Mutations in a nanobody designed against a Halobacillus SCP2 domain-containing protein

The target was an SCP2 domain-containing protein from Halobacillus: METILEWMNSVNDRQDLLPLWKERPIVIFIQEEEKMVPLTVNSNEIKIDHDYEFHRQVHIEGNPQNIKKMLEGKVKLTDLHPHVVHVKGKLRDLLYVESLFFLAK

The starting binder was a nanobody, numbered sequentially along its chain: EVQLLESGGGEVQPGGSLRLSCAASGFTVRTNKMSWYRQAPGKQREWVSVIGRRGRTAYAESVKGRFTISRDNAKNTLYLQMSSLRAEDTAVYYCAKLQDREYYIQLYWGQGTLVTVKP

Backbone model:
């Protein structure tokens, strides 16, 4: 949980990583067991958003240790074994989210 | 104490229909975000549908147009009407309560009900 908040701050410090166009935000769900963090990324910020839109969703589920490695950019989403971190979403959106993990440091 | 009890699963032929029920206790279905998830053999649990506090609904693309989420506030029960069922819909279906916390959503799960669509 704390790692997710730190990562969000890093993304918000990098306005150049936010989407360039404003028609549809990306919603990222990061789930650790029975807790799910709903994040909206739009042209202005990444934020926790309980009123998220139902379009352009990326779902990520894993244990806290593997989620931490992912957020630190130590693991590529395309290299993850299904039992490490489970991901679902359109490929374009997954690649964008992966870029955030790698670049927002 | 939050309790969720799913029922209505069973075997069905392709193209068939089933209605799943989720009896809730310890909270009011009307005033909470409620969802259905499913887990196919050997796969991760995946989101199917959600109904918000104000009644807004949404569906996973794979079930849109075939499944309908609803609730009966008098019976404190959540439903999933499934139609045009396919083999890939075979899974254990779970009812979930989605409770907003300051920084996350707390998930509460039922025991699940098995739906088998025969090939």
């Amino acid at each position: 949980m704390e790692t997710i908040l730190e990562w969000m701050n890093s993304v918000n410090d990098r306005q150049d990583l936010l989407p360039l166009w404003k028609e549809r935000p990306i919603v990222i769900f990061i789930q650790e067991e029975e807790k799910m963090v709903p994040l909206t990324v739009n042209s202005n910020e990444i934020k926790i958003d309980h009123d998220y839109e139902f379009h352009r969703q990326v779902h990520i589920e894993g244990n806290p240790q593997n989620i931490k490695k992912m957020l630190e950019g130590k693991v590529k989403l395309t290299d993850l074994h299904p039992h490490v971190v489970h991901v679902k979403g359109k490929l374009r959106d997954l690649l964008y989210v992966e870029s955030l993990f790698f670049l927002a440091k | 104490e939050v309790q969720l009890l799913e029922s209505g699963g069973g075997e069905v032929q392709p193209g068939g229909s089933l209605r799943l029920s989720c009896a809730a206790s310890g909270f009011t279905v009307r005033t909470n975000k409620m969802s259905w998830y499913r887990q196919a053999p050997g796969k991760q649990r995946e989101w199917v549908s959600v109904i918000g506090r104000r009644g807004r609904t949404a569906y996973a693309e794979s079930v849109k147009g075939r499944f309908t989420i609803s609730r009966d506030n008098a019976k404190n029960t959540l439903y999933l009407q499934m139609s045009s069922l396919r083999a890939e819909d075979t899974a254990v279906y779970y009812c979930a309560k989605l409770q907003d916390r300051e920084y996350y959503i707390q998930l509460y799960w039922g025991q699940g009900t098995l739906v088998t669509v025969k090939p």

All structures and effects on binding came from computation rather than experiment.

Phenylalanine in place of Tyr103, in the binder's CDR3, left predicted affinity essentially unchanged. The tyrosine had rested against target Met1 and Ile48, and without its hydroxyl the ring lay against Leu5 and Ile48. The hydroxyl therefore seemed dispensable, and the starting design remained the parent sequence.

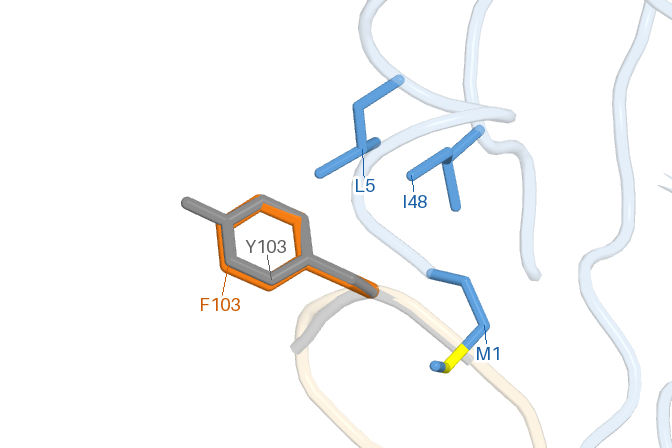
Phenylalanine (orange) in place of binder Tyr103 (gray), with target Met1, Leu5 and Ile48 in blue. In every panel, a dashed line is a polar contact in that particular model; a bond that most other predictions lack is treated as absent in the text.

Methionine in place of Gly52, in CDR2, was predicted to boost binding greatly. Glycine had made no lasting contact, whereas methionine reached Asp51, Tyr52 and Phe54 in a target loop, probably covering exposed aromatic surface with its flexible, nonpolar chain. Elsewhere, binder Trp47 met target Gln57, while binder Arg56 and Trp109 gained hydrogen bonds to the target's Tyr52 backbone and Glu34, respectively. This mutant became the parent sequence.

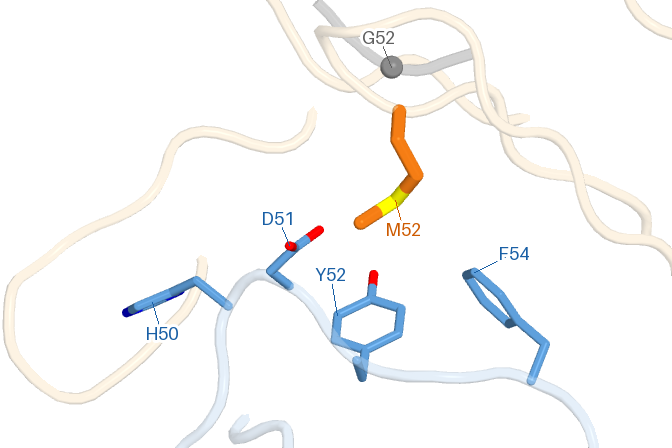
Methionine in place of binder Gly52, with target His50, Asp51, Tyr52 and Phe54.

Proline in place of Glu102, in CDR3, was predicted to be tolerated, with no advantage, and was not kept. Both residues only grazed target Ile48 and His50, which may explain why removing a charge and restricting the backbone mattered so little.

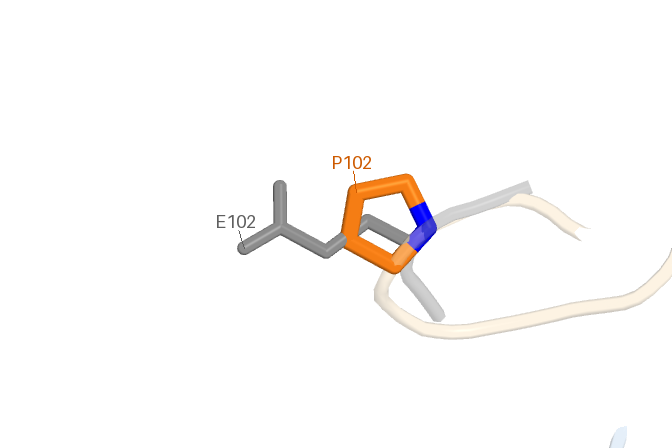
Proline in place of binder Glu102, with no target residue near enough to be drawn.

With glutamine in place of Val50, in CDR2, the mutant came out ahead in the prediction. Valine had touched only target Phe54. Glutamine preserved that contact and also lay against target Tyr52 and hydrogen-bonded to it, suggesting that a longer chain with a polar tip suited this partly polar aromatic residue. Binder Lys33 and Ile105 also came into contact with that tyrosine, and the mutation was carried forward.

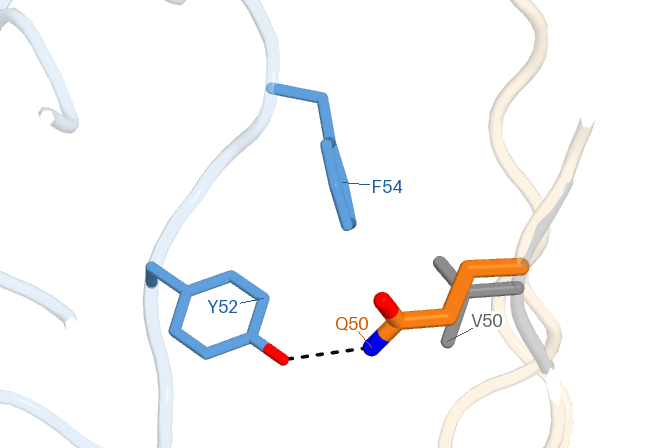
Glutamine in place of binder Val50, with target Tyr52 and Phe54.

Isoleucine in place of Lys33, in CDR1, gave a much lower predicted affinity and was discarded. Lysine had run alongside target Tyr52 and donated a hydrogen bond to the backbone of target His50. Isoleucine, shorter and lacking a side-chain donor, held no stable contact. The disturbance also spread, as binder Met52 parted from target Asp51 and binder Ile105 from target Tyr52.

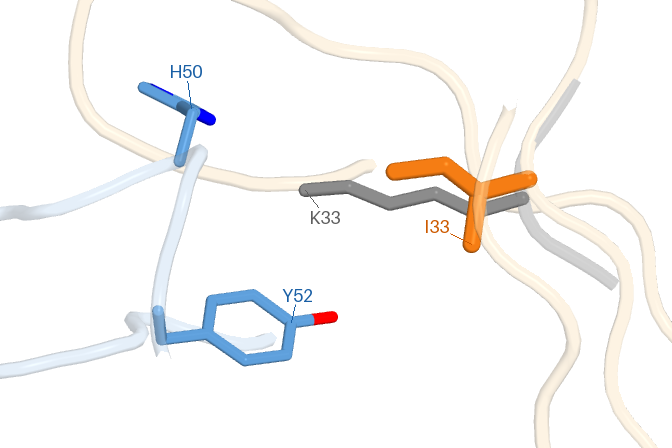
Isoleucine in place of binder Lys33, with target His50 and Tyr52.

Isoleucine in place of Ala58, in CDR2, was predicted to be severely damaging. It touched target Phe54, as alanine had, but binder Gln50 lost its contact with that ring and binder Met52 lost target Asp51. The branched side chain may have crowded an arrangement that already fitted closely. The parent sequence kept its alanine.

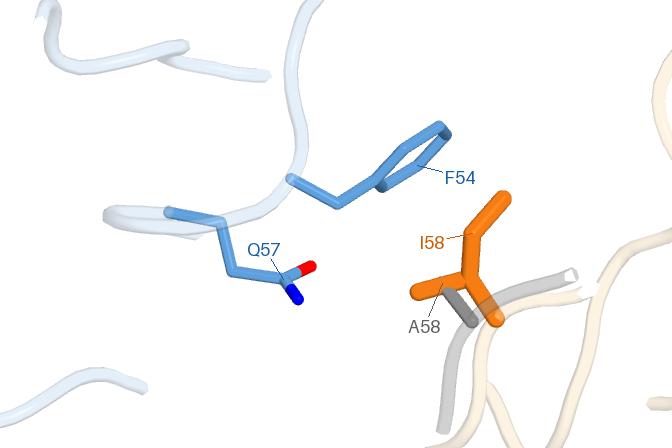
Isoleucine in place of binder Ala58, with target Phe54 and Gln57.

The mutant with phenylalanine in place of Tyr104, in CDR3, came out level with the parent sequence in the prediction and did not replace it. Tyrosine had leaned on target Met1 and Lys35, while phenylalanine retained only Lys35. Neither the hydroxyl nor the contact with Met1 appeared to contribute much.

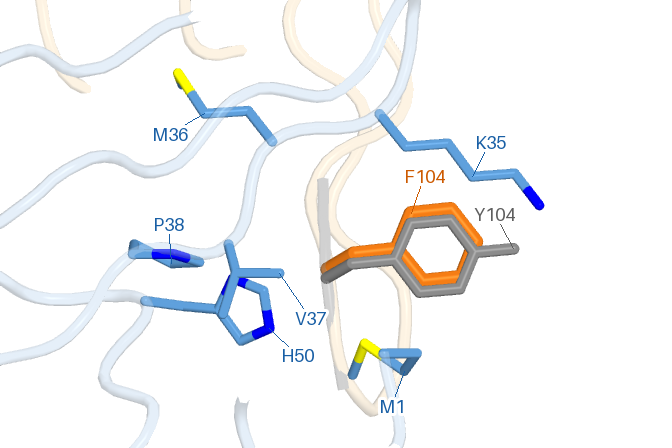
Phenylalanine in place of binder Tyr104, with target residues including Met1 and Lys35.

Methionine in place of Ile105, also in CDR3, made no appreciable difference to predicted binding. It preserved the backbone-to-backbone hydrogen bond with target Met36 and the packing against target Met36, Pro38 and Tyr52. It also reached target Phe29, and binder Tyr104 picked up target Val37. The broader contact brought no evident benefit, so isoleucine stayed.

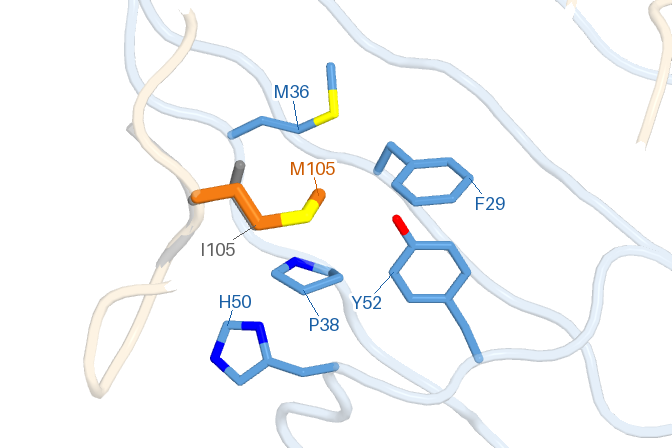
Methionine in place of binder Ile105, with target Phe29, Met36, Pro38, His50 and Tyr52.

Asparagine in place of binder Tyr103 was predicted to be neutral and was not adopted. The small amide still lay against target Ile48, as the ring had. Together with the phenylalanine mutant, this suggested that the position did not depend on an aromatic side chain.

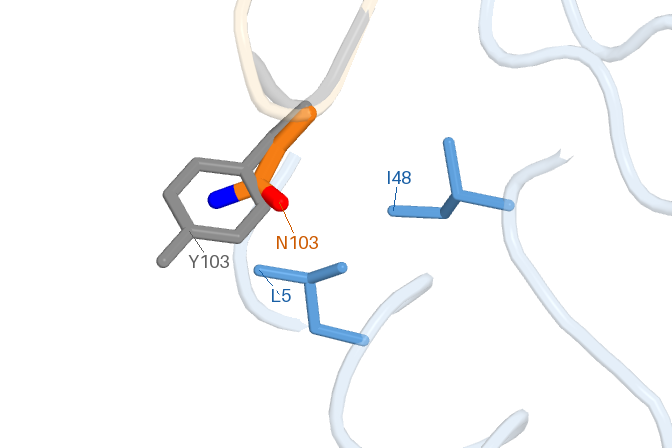
Asparagine in place of binder Tyr103, with target Leu5 and Ile48.

Tyrosine in place of binder Ala58 was predicted to diminish binding and was set aside. The new ring maintained contact with target Phe54, but binder Gln50 and Met52 both lost theirs, and a new salt bridge from binder Arg53 to target Asp51 did not compensate. As with isoleucine, a larger residue seemed to displace its neighbors, although size alone could not explain why the bulkier tyrosine did less harm.

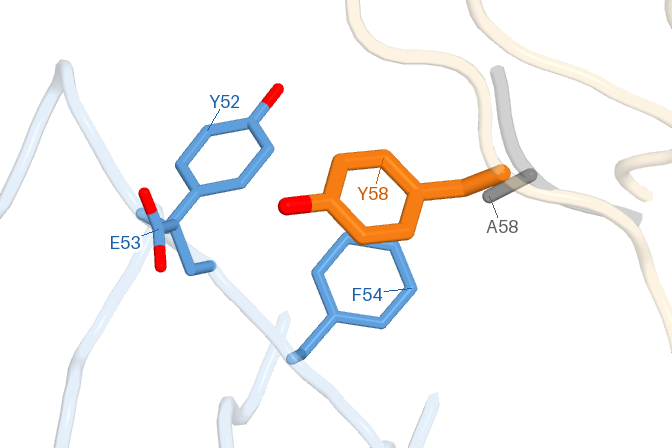
Tyrosine in place of binder Ala58, with target Tyr52, Glu53 and Phe54.

Phenylalanine in place of binder Lys33 came out far behind in the prediction. The ring merely brushed target His50, giving up the hydrogen bond to its backbone and the contact with target Tyr52. Binder Met52 and Ile105 again separated from target Asp51 and Tyr52, respectively, although framework Gln44 gained packing and a hydrogen bond with target His83. Both nonpolar replacements thus pointed to a need for the reach and amino group of lysine, which was retained.

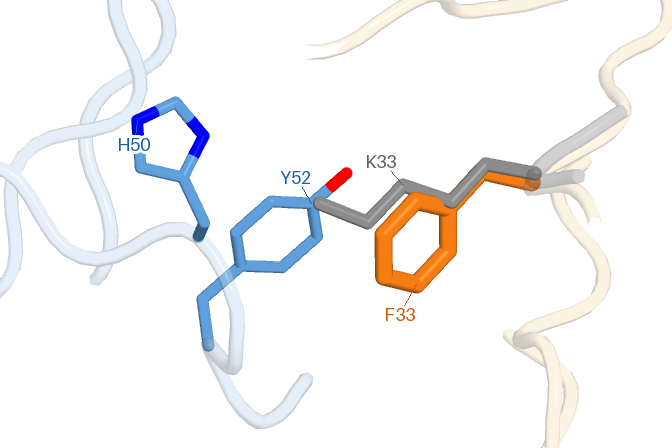
Phenylalanine in place of binder Lys33, with target His50 and Tyr52.

With asparagine in place of binder Tyr104, predicted affinity was far lower, and the mutation was dropped. The mutant could not be placed reliably on the target, so its contacts offered no explanation. Since phenylalanine had been tolerated, a plausible inference was that this position needed a broad ring against the aliphatic stem of target Lys35.

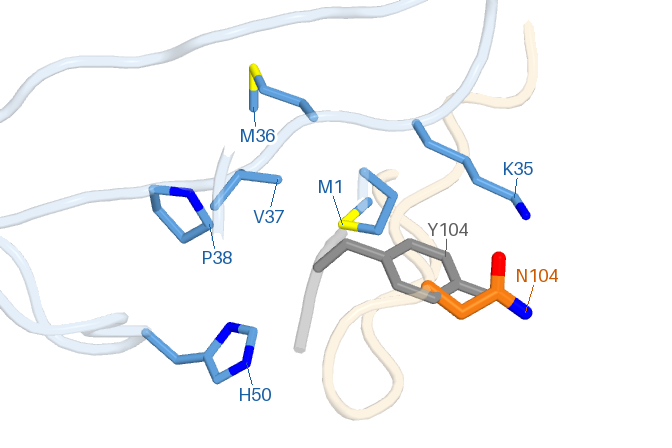
Asparagine in place of binder Tyr104, overlaid on the parent's pose, with target residues including Met1 and Lys35.

Glycine in place of Ala58 and isoleucine in place of Leu107, introduced together into the binder, were predicted to be advantageous. Glycine scarcely reached target Phe54, but binder Arg56 now settled against target Glu53 and Phe54, and the backbone of binder Tyr59 hydrogen-bonded to target Gln57. In CDR3, isoleucine kept leucine's packing with target Gln31 and Glu34 and its backbone bond to Glu34, while losing target Met36. Removing the alanine methyl may have let CDR2 approach more closely, but neither mutation was tested alone, so neither could be credited. Both entered the parent sequence.

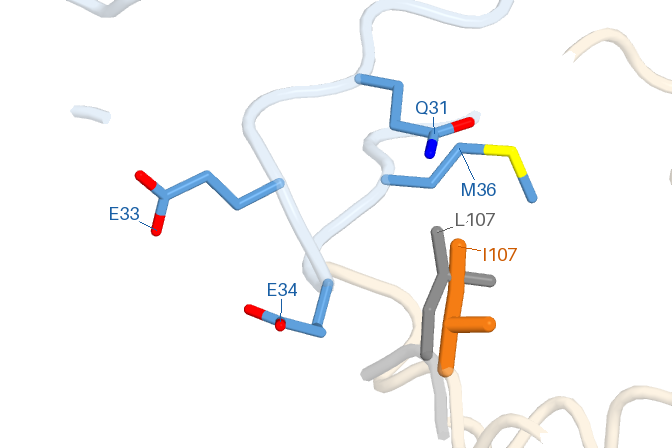
Isoleucine in place of binder Leu107, with target Gln31, Glu33, Glu34 and Met36.

Valine in place of binder Met52 left predicted affinity about where it was. Valine held target Phe54 but not Asp51 or Tyr52. Binder Lys33 gained a hydrogen bond to target Tyr52, while packing was lost between binder Gln44 and target His86 and between binder Arg56 and target Glu53 and Phe54. Nonpolar contact with Phe54 may therefore have been the main contribution of this position. Methionine was kept.

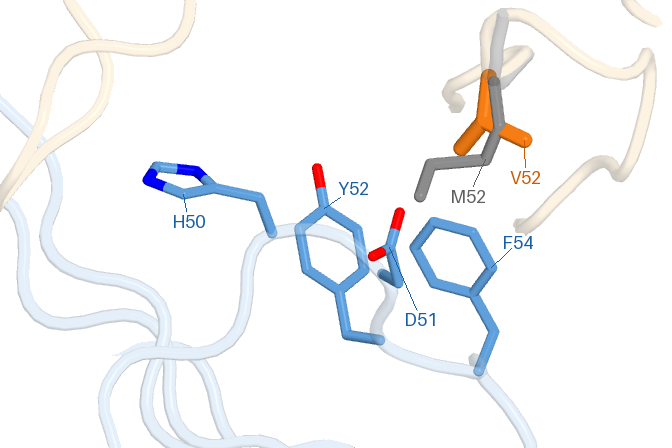
Valine in place of binder Met52, with target His50, Asp51, Tyr52 and Phe54.

Asparagine in place of binder Glu102 was predicted neither to boost nor to diminish binding, and the parent sequence stood. Like glutamate and proline, it only skirted target Ile48 and His50, consistent with a side chain at the margin of the interface.

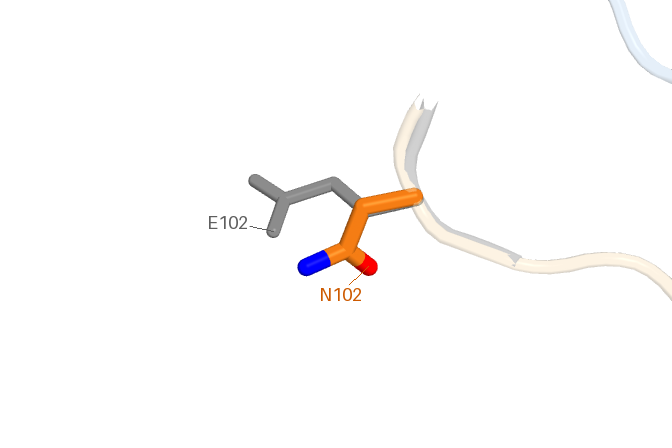
Asparagine in place of binder Glu102, with no target residue near enough to be drawn.

Tryptophan in place of Tyr59, in CDR2, came out about even in the prediction and was not carried forward. The hydrogen bond to target Gln57 persisted, presumably because it came from the binder's backbone and did not involve the ring. Binder Arg56 exchanged its packing against target Glu53 and Phe54 for a hydrogen bond to the backbone of target Asp51.

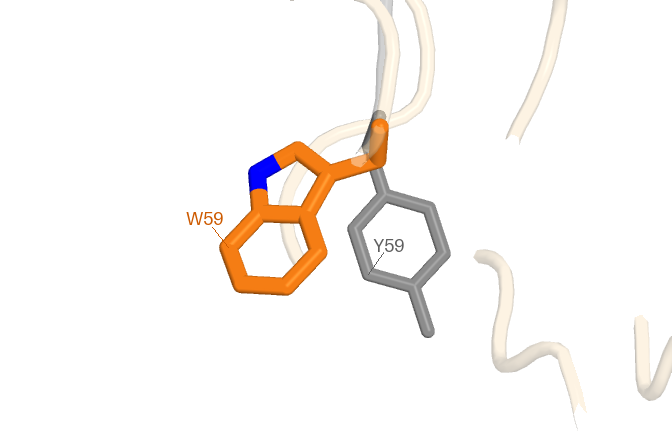
Tryptophan in place of binder Tyr59, with no target residue near enough to be drawn.

The best design overall combined Gln50, Met52, Gly58 and Ile107. Its predicted affinity was far higher than that of the starting nanobody, and its interface was modelled with confidence.

Its sequence was: EVQLLESGGGEVQPGGSLRLSCAASGFTVRTNKMSWYRQAPGKQREWVSQIMRRGRTGYAESVKGRFTISRDNAKNTLYLQMSSLRAEDTAVYYCAKLQDREYYIQIYWGQGTLVTVKP

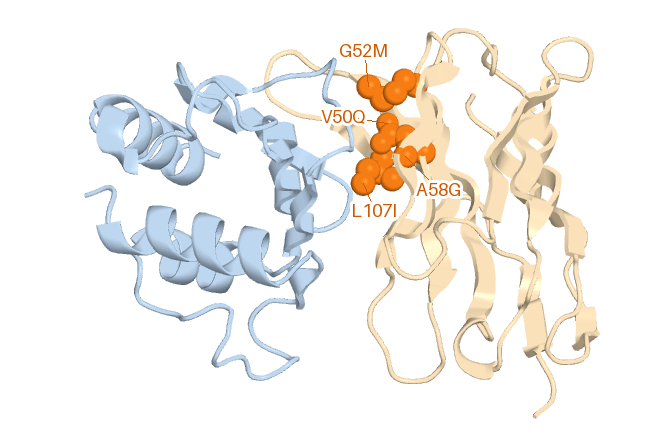
The final complex, with the target pale blue, the binder pale orange and the side chains that differ from the start as orange spheres.

Taken together, the predictions favored a binder that closely engaged the target loop from His50 to Phe54. On the binder, this meant lysine at position 33 to reach the loop's backbone, glutamine at 50 to combine packing with a hydrogen bond, and a nonpolar side chain, methionine or valine, at 52. Binder Arg56 added a salt bridge to target Asp51, and binder Asp100 and the backbone of Arg101 hydrogen-bonded to target His50. Binder position 58 was best kept small, as alanine or, alongside Ile107, glycine.

The favored designs also paired the CDR3 backbone with target Glu34 and Met36, carrying nonpolar side chains at binder positions 105 and 107 and an aromatic ring at 104. Framework Gln44, Glu46 and Trp47 met target strand residues including His86, Lys88 and Gln57, respectively, although their importance was not tested by mutation. Binder positions 59, 102 and 103 accepted the replacements tried without gain. The changes to avoid, according to the predictions, were a nonpolar residue at binder position 33, a bulky or branched one at 58, and a small polar one in place of the ring at 104.